A phenylalanine on a surface loop, beside a helix bearing both acidic and basic side chains, marks this site on ribose 5-phosphate isomerase B from Acidobacteriota. The binder is a nanobody, numbered sequentially along its chain. Nothing was measured: every structure and every effect on binding is a computed prediction.

Target: MADEQTRDRVRALVREVLDNALPAAEEEAGTASPSTSARPASAVPTRFINTAPEQHASPEPPFARDESSKLIITEDDVRGLARGARLRINEGARLTPLAADIVREQGIELVRRASRRGSRASKLVAVGADHGGYKMKEELKTFLAELGHHAHDFGTNSEDAVDYPDFAHAVARAVADGEAEVGIIIDGAGVGSAMTANKVPGVRAAACYTVAVAQNSREHNDANVLTLGSKTINTEQMREIVRAWLNTEISEDRHRKRVAKIVAVERQYSC

Starting nanobody: DVQLQASGGGSVQAGGSLRLSCVASQNIDDAIALGWYRQVPGSQRERVALIVYSSKNYAGSVEGRFTISRDNAKNSIYLQMNNLKPEDSAVYYCRAYLRGEYWGQGTQVTVSS

Predicted structure:
């Protein structure tokens, strides 16, 4: 009796993703145009609360859901919202990758409580490494601080042998849970860590050995986890790659459409 | 919200042993990381031992003497401390990283010469 509804939901989501791939929802869909007809009132003595003349435009439509008490918005928080729904969130709230995908696909409008401030945001970066990447991870933490970012270090704590999948998993999980904005994992080659991280829903991990590949992974693939090989790059290369990776973002709709296909593949095999 | 209750501290002579316990108010099976930290007054908190999924790792100063473990059925994290030294004296805090970072209230360990 399992999951016939789950399969139907997956099919519906795939259709929605394909229908929405062209416009690629922006997280700044702040142009909500409520179609409510506002009644212009000249004066209502007992209700001056809503009668300010400079607000003769239609009243703001009601929020479909209010999650403003949370700092992390998950896919469960956005599940079941209609296309174009308005969701109220805390000004400092961060979305998990899966929640962000749903919001974009369904055109959900995020309404933040406090005033918006435009500034280069410091990133919270989850970092992890096995023993082969330990020294480079410690150099990475110093470099992230120089760039104005904050690191959450999941280990390892020494060069004593450990299993890289555990640390890749921890970093990927922190990103998927919205506790960190992006993740960086270092092992000897970086390949197995990328494979591991990519098993976590919402994660797009890329192993990058050059600046060009790192930029591509962000601009074209919207990667949220970077993996590095300590036996294939040196500290100066690591710094160049990390700087480029953190400073590059996806910007073109054609790339967003292809990322939506990556997301659709992931959803097809998620239970 | 997860609450962590640390216990098992106390006074012991150098060379002795103690076992610290930390009970979580929720299931910890899905924790990303579980750990023990310590702090001497006036110093920053130091990571002592960490479980990251199935991998355990330790600060060099306690390697071979301390063992971290967990019992998921009891929602508990343990630190077995053997061959204790006076420099191990500190307040010991447990930590759980689940969907968020949570800390226990601390338990005092005092090792006398």
């Amino acid at each position: 009796m399992a999951d016939e509804q789950t399969r139907d939901r997956v099919r519906a989501l795939v259709r929605e993703v394909l229908d929405n791939a062209l416009p690629a929802a922006e997280e700044e869909a702040g142009t909500a145009s409520p179609s409510t007809s506002a009644r212009p009132a000249s004066a209502v003595p007992t209700r001056f609360i809503n009668t300010a003349p400079e607000q003769h435009a239609s009243p703001e439509p009601p929020f479909a859901r209010d999650e403003s008490s949370k700092l992390i918005i998950t896919e469960d928080d956005v599940r079941g919202l209609a296309r174009g729904a308005r969701l109220r969130i805390n000004e400092g709230a961060r979305l998990t990758p899966l929640a962000a995908d749903i919001v974009r696909e369904q055109g959900i409008e995020l309404v933040r409580r406090a005033s918006r401030r435009g500034s280069r945001a410091s990133k919270l970066v989850a970092v992890g490494a096995d023993h082969g990447g330990y020294k480079m991870k410690e150099e990475l933490k110093t470099f992230l601080a120089e760039l104005g970012h904050h690191a959450h270090d999941f280990g390892t704590n020494s060069e004593d042998a450990v299993d890289y999948p555990d640390f890749a998993h921890a970093v990927a999980r922190a990103v998927a849970d919205g506790e960190a904005e992006v993740g960086i994992i270092i092992d000897g080659a970086g390949v197995g860590s990328a494979m591991t991280a990519n098993k976590v829903p919402g994660v797009r991990a890329a192993a990058c050995y050059t600046v060009a590949v790192a930029q591509n992974s962000r601009e074209h693939n919207d990667a949220n986890v970077l993996t590095l090989g300590s036996k294939t790059i040196n500290t100066e290369q690591m710094r160049e790659i990390v700087r480029a990776w953190l400073n590059t973002e996806i910007s073109e709709d054609r790339h967003r459409k292809r990322v939506a296909k990556i997301v659709a593949v992931e959803r097809q095999y998620s239970c | 919200d997860v609450q962590l209750q640390a216990s098992g501290g106390g006074s012991v002579q150098a060379g002795g042993s103690l076992r610290l316990s930390c009970v979580a108010s929720q299931n910890i099976d899905d924790a990303i990381a579980l750990g023990w930290y310590r702090q001497v007054p006036g110093s920053q908190r130091e990571r002592v031992a960490l479980i990251v999924y199935s991998s355990k790792n330790y600060a060099g100063s306690v390697e071979g003497r301390f063992t971290i473990s967990r019992d998921n059925a009891k929602n508990s994290i343990y630190l077995q401390m053997n061959n204790l030294k006076p420099e191990d004296s500190a307040v010991y805090y447990c930590r759980a990283y689940l969907r968020g970072e949570y800390w226990g209230q601390g338990t005092q360990v005092t090792v006398s010469s």

Each trial alters the parent, the best design so far.

## Trial 1: Y97F

Tyr97, in the binder's CDR3, rests against the target's Phe154 and Glu179. The Y97F variant is predicted to bind about as strongly, and the parent stays. Phenylalanine keeps both contacts and also meets the target's His152, so the hydroxyl appears dispensable.

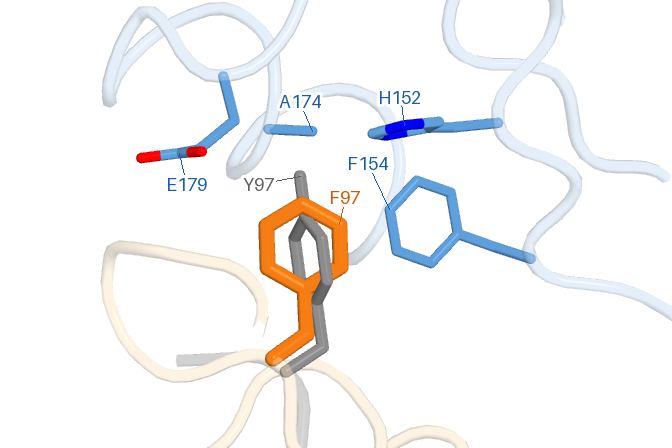
Y97F, with the old side chain gray, the new one orange, and target residues including His152, Phe154 and Glu179 blue. These views use one predicted model apiece and draw its polar contacts as dashes; the text counts only contacts that most of the models share.

## Trial 2: Y53H and N57W

In CDR2, Tyr53 lies along the target's Asp166, His169 and Ala170, hydrogen-bonding to His169 and Arg173, while Asn57 bonds to the target's Asn157. With Y53H and N57W, the binder is expected to bind far less tightly, and both are discarded. No reliable pose emerges. Either the shorter ring at 53 or the bulk at 57 could be responsible.

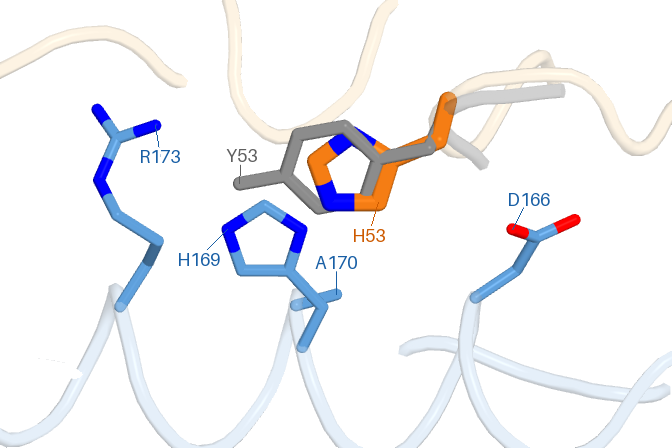
Y53H near the target's Asp166, His169, Ala170 and Arg173.

## Trial 3: S54W and Y97L

Ser54 in CDR2 hydrogen-bonds to the target's Asp166, and Tyr97 leans on the target's Phe154. With S54W and Y97L, the modelled complex seems much more loosely bound, so the parent stands. The binder's placement becomes uncertain, and the loss of a ring cannot be separated from the arrival of tryptophan.

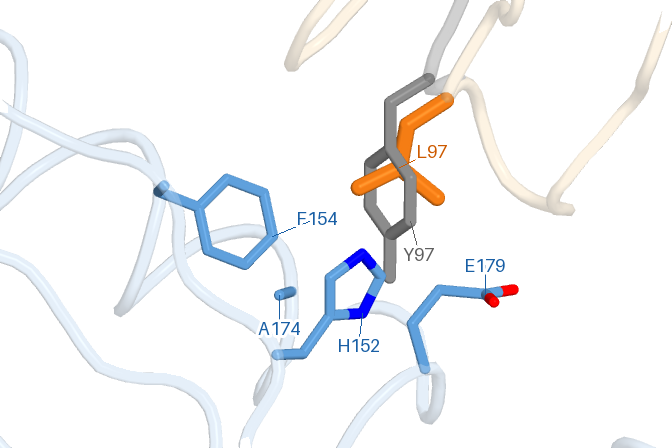
Y97L near the target's His152, Phe154 and Glu179.

## Trial 4: R99K

Arg99 in CDR3 forms a salt bridge with the target's Asp177 but also sits near its like-charged Arg173. The R99K variant is predicted to bind about as strongly and is not adopted. Lysine only grazes the target's Asp177 and Glu179, and the binder's Asp30 loses a backbone hydrogen bond to Arg173. A positive charge near these acids may suffice without a close bridge.

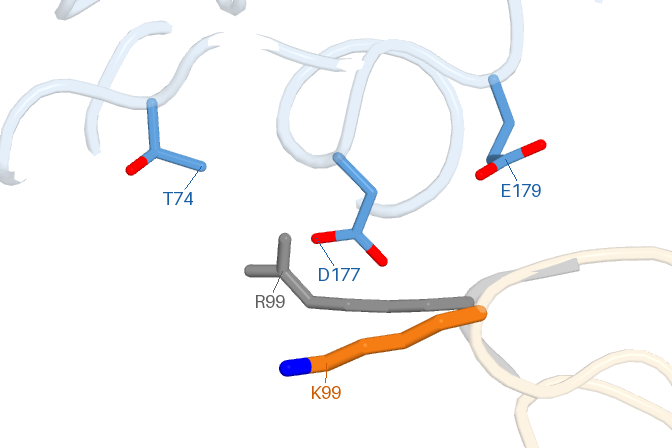
R99K near the target's Asp177 and Glu179.

## Trial 5: R99N

R99N puts a short, neutral amide in place of the arginine paired with the target's Asp177. The binder is expected to bind less tightly, so Arg99 stays. Asparagine just brushes the target's Glu179 and, unlike lysine, offers no charge to attract the acidic patch.

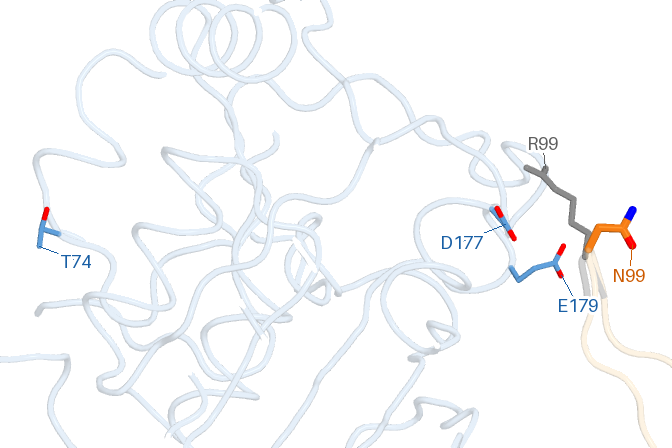
R99N beside the target's Asp177 and Glu179.

## Trial 6: R95Q

Arg95 in CDR3 has no lasting contact with the target. With R95Q, the modelled complex seems more tightly bound, and this variant becomes the parent. Glutamine makes no steady contact either, so the contacts leave the gain unexplained.

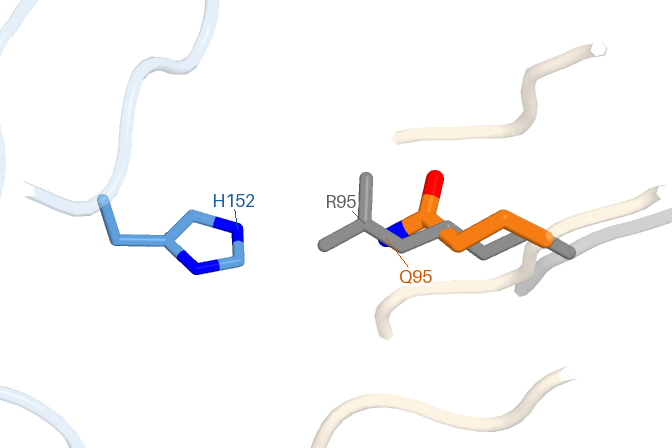
R95Q with the target's His152.

## Trial 7: N57K

The binder's Asn57 nestles against the target's Thr156 and Asn157, hydrogen-bonding to the latter's backbone and side chain. The N57K variant is predicted to bind far less strongly and is dropped. It finds no dependable pose, perhaps because a long, charged side chain fits poorly against this loop.

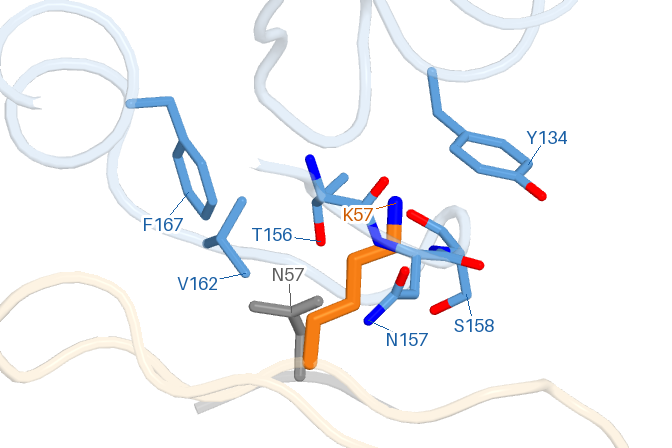
N57K laid onto the earlier pose, near the target's Thr156, Asn157 and Val162.

## Trial 8: Y58T and Y97F

Tyr58 in CDR2 skims the target's Asn157 and Ser158, while Tyr97 now lies against its His152, Phe154 and Glu179. With Y58T and Y97F, the binder is expected to bind more tightly, and both are carried forward. Each new residue keeps its predecessor's contacts, which therefore offer no explanation. The earlier neutrality of Y97F hints at a role for Y58T, but that substitution is untested alone.

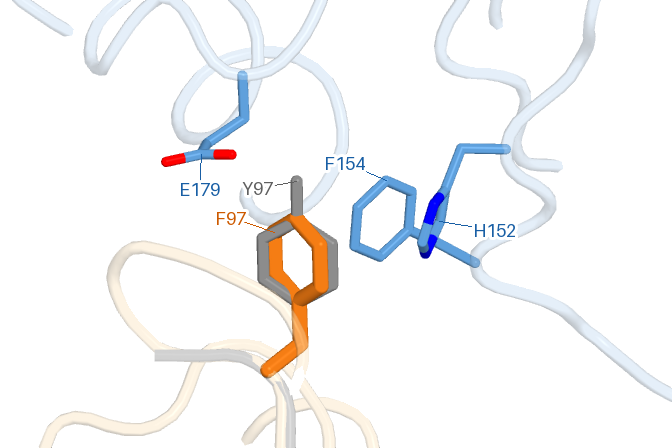
Y97F, with the old binder laid onto the new pose, near the target's His152, Phe154 and Glu179.

## Trial 9: S55D and N57R

Ser55 in CDR2 bonds to the target's Asp166 through backbone and side chain and touches its Phe167; Asn57 holds the target's Asn157. With S55D and N57R, the modelled complex seems far looser, and the parent is kept. No trustworthy pose results. Aspartate could repel Asp166, and arginine could fit as poorly as lysine seems to.

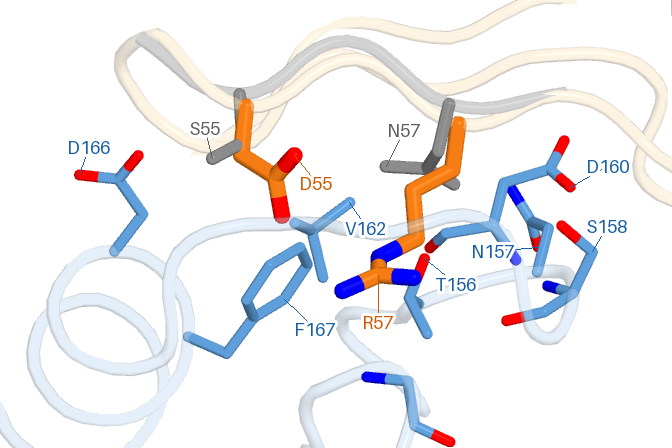
S55D and N57R laid onto the earlier pose, near the target's Asn157, Asp166 and Phe167.

## Trial 10: S55Y and R99N

Ser55 and Arg99 engage the target's Asp166 and Asp177, respectively. The variant with S55Y and R99N is predicted to bind far less strongly and is set aside. Tyr55 reaches the target's Thr156, Val162 and Phe167 but gives up the bonds to Asp166, while Asn99 forms no salt bridge. The pose shifts, costing the binder's Arg47, Val52 and Asn57 some packing. Both substitutions may contribute, since R99N was unfavorable alone.

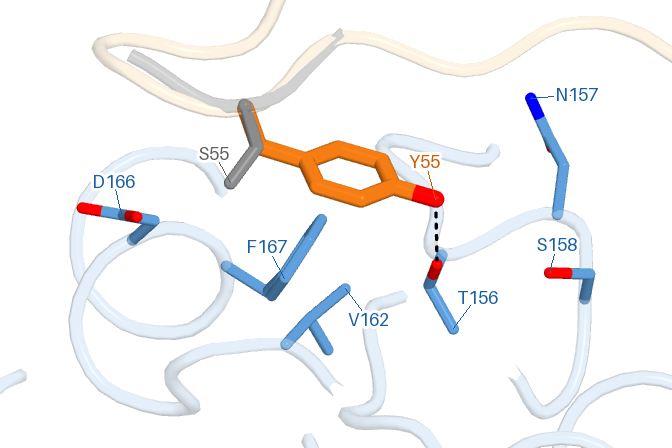
S55Y, with the old binder laid onto the new pose, near the target's Thr156, Val162, Asp166 and Phe167.

## Trial 11: R99Y

R99Y replaces the salt-bridge partner of the target's Asp177 with an aromatic ring. The binder is expected to bind far less tightly, so arginine remains. Tyrosine lies against Asp177, but contact apparently cannot replace charge: only lysine has matched arginine here.

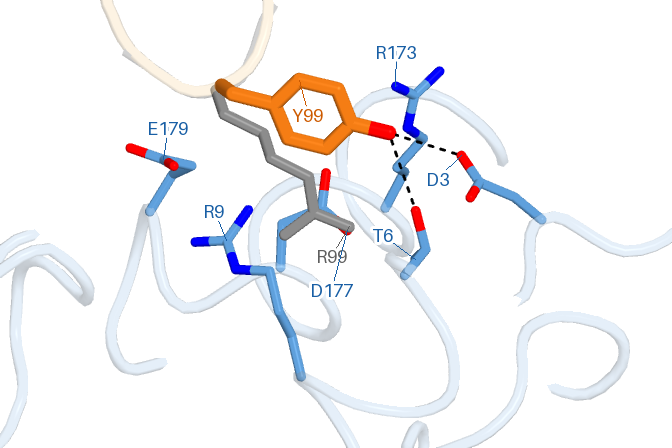
R99Y, with the old binder laid onto the new pose, near the target's Arg173, Asp177 and Glu179.

## Trial 12: S54Y and S55N

Both of these binder serines hydrogen-bond to the target's Asp166. With S54Y and S55N, the modelled complex seems much more loosely bound, and neither is kept. Asn55 retains a bond to Asp166 but loses the backbone one, and Tyr54 scarcely reaches it. The pose moves and neighboring packing is lost, suggesting that the larger pair unseats CDR2.

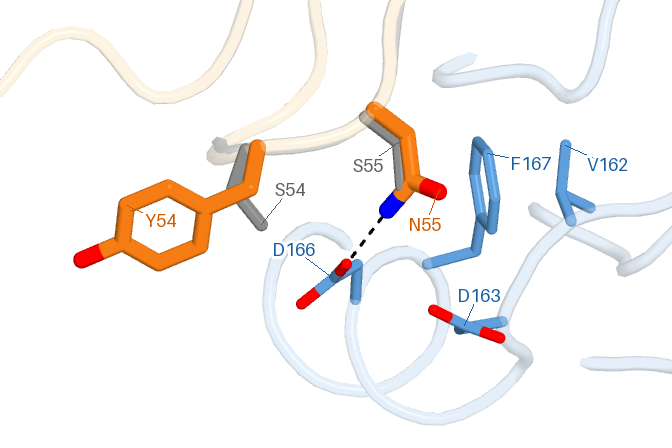
S54Y and S55N, with the old binder laid onto the new pose, near the target's Asp166 and Phe167.

## Trial 13: T58N and R99Y

Thr58 lightly touches the target's Asn157 and Ser158, and Arg99 pairs with its Asp177. The variant with T58N and R99Y is predicted to bind far less strongly, leaving the parent in place. Its pose is unresolved. R99Y alone carries a large predicted penalty, so little can be learned about T58N.

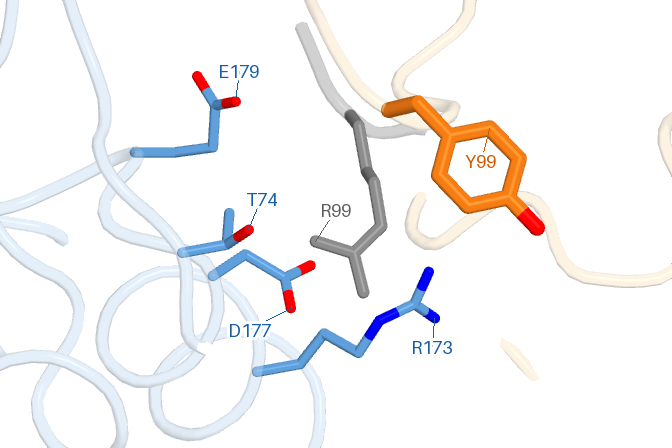
R99Y laid onto the earlier pose, near the target's Arg173, Asp177 and Glu179.

## Trial 14: S54R

S54R swaps a serine bonded to the target's Asp166 for a long, positive side chain. The binder is expected to bind about as tightly, and the parent is unchanged. Arginine makes only glancing contact with Asp166, so neither the serine's bond nor its small size seems essential.

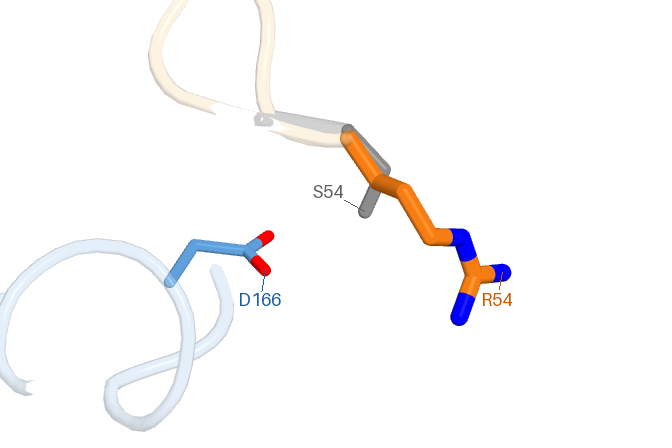
S54R beside the target's Asp166.

## Trial 15: D30G and F97Y

Asp30 in CDR1 holds the target's Arg173 by a salt bridge and a backbone hydrogen bond, while Phe97 contacts its His152, Phe154 and Glu179. With D30G and F97Y, the modelled complex seems about as tightly bound, and the parent stays. Tyrosine keeps the ring's contacts, but glycine hardly meets Arg173. That bridge may contribute little, perhaps because water competes for surface charges.

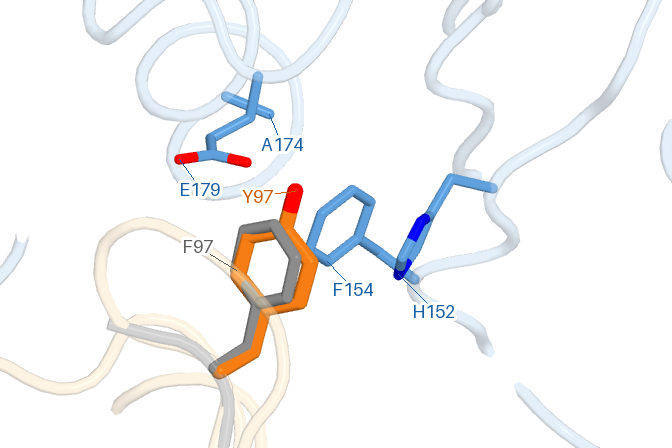
F97Y, with the old binder laid onto the new pose, near the target's His152, Phe154 and Glu179.

## Trial 16: N57A

N57A removes the amide through which the binder's Asn57, lying against the target's Thr156, bonds to its Asn157. The variant is predicted to bind more strongly and becomes the parent. Alanine has only faint contact with either residue, but the binder's framework Arg47 gains a backbone hydrogen bond to Asn157. A small side chain may let the surfaces settle together, consistent with the poor predictions for every variant carrying a large one here.

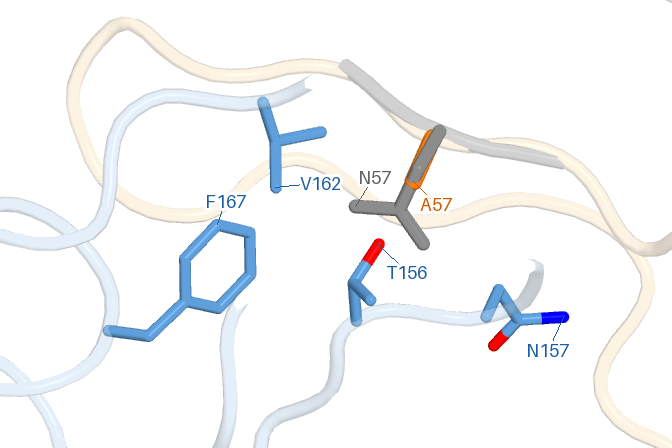
N57A near the target's Thr156, Asn157, Val162 and Phe167.

## Trial 17: I32L and A33S

In CDR1, Ile32 fits against the target's Phe154, Ala170 and Arg173, and Ala33 also touches Phe154. With I32L and A33S, the binder is expected to bind about as tightly, so the parent is retained. Both still meet Phe154, while leucine trades the target's Ala170 for Ala174. The pose shifts and the binder's Arg99 loses its salt bridge, though it keeps its charge.

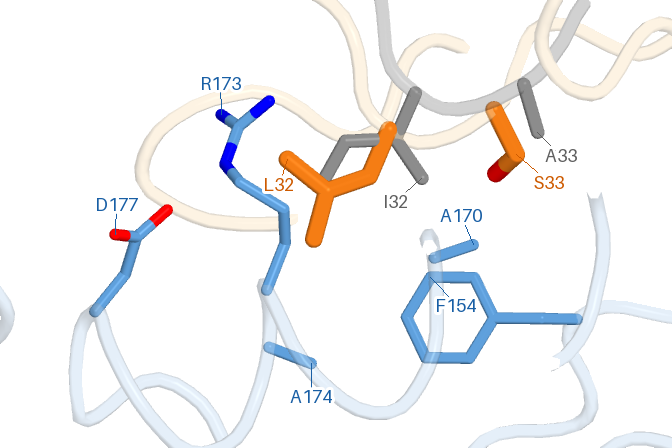
I32L and A33S near the target's Phe154, Ala170, Arg173 and Ala174.

## What the target wants

The best design comes from trial 16 and carries N57A, Y58T, R95Q and Y97F. It is predicted to bind far more strongly than the starting nanobody, with a confidently modelled interface.

Final nanobody: DVQLQASGGGSVQAGGSLRLSCVASQNIDDAIALGWYRQVPGSQRERVALIVYSSKATAGSVEGRFTISRDNAKNSIYLQMNNLKPEDSAVYYCQAFLRGEYWGQGTQVTVSS

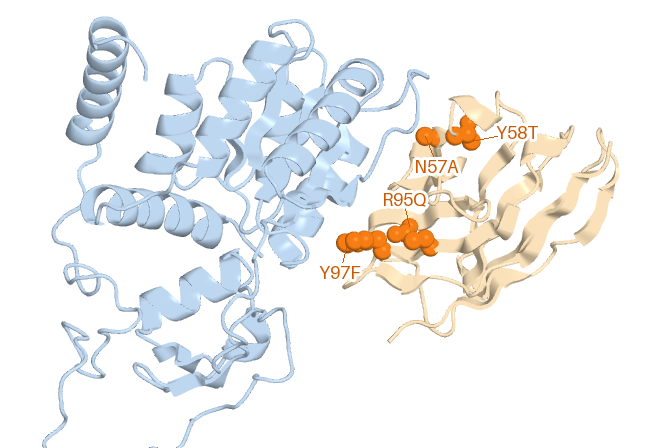
The final complex, with the target pale blue, the binder pale orange and side chains that differ from the start as orange spheres.

The predictions favor surrounding the target's Phe154 with an aliphatic residue at binder position 32, a small one at 33, and phenylalanine or tyrosine at 97. Along the target's helix, they favor Tyr53 against His169, Ala170 and Arg173, Ser55 bonded to Asp166, and arginine or lysine at 99 near Asp177, although positions 53 and 55 were changed only in pairs. The binder's Arg47, never varied, links to the target's Asp153 and Asn157, and alanine is preferred nearby at 57. Gln95, and Thr58 together with Phe97, are favored for reasons the contacts do not reveal, while positions 30 and 54 allow some latitude.

The predictions argue against long or bulky side chains at 57, uncharged ones at 99 and, less certainly, anything larger than serine at 55.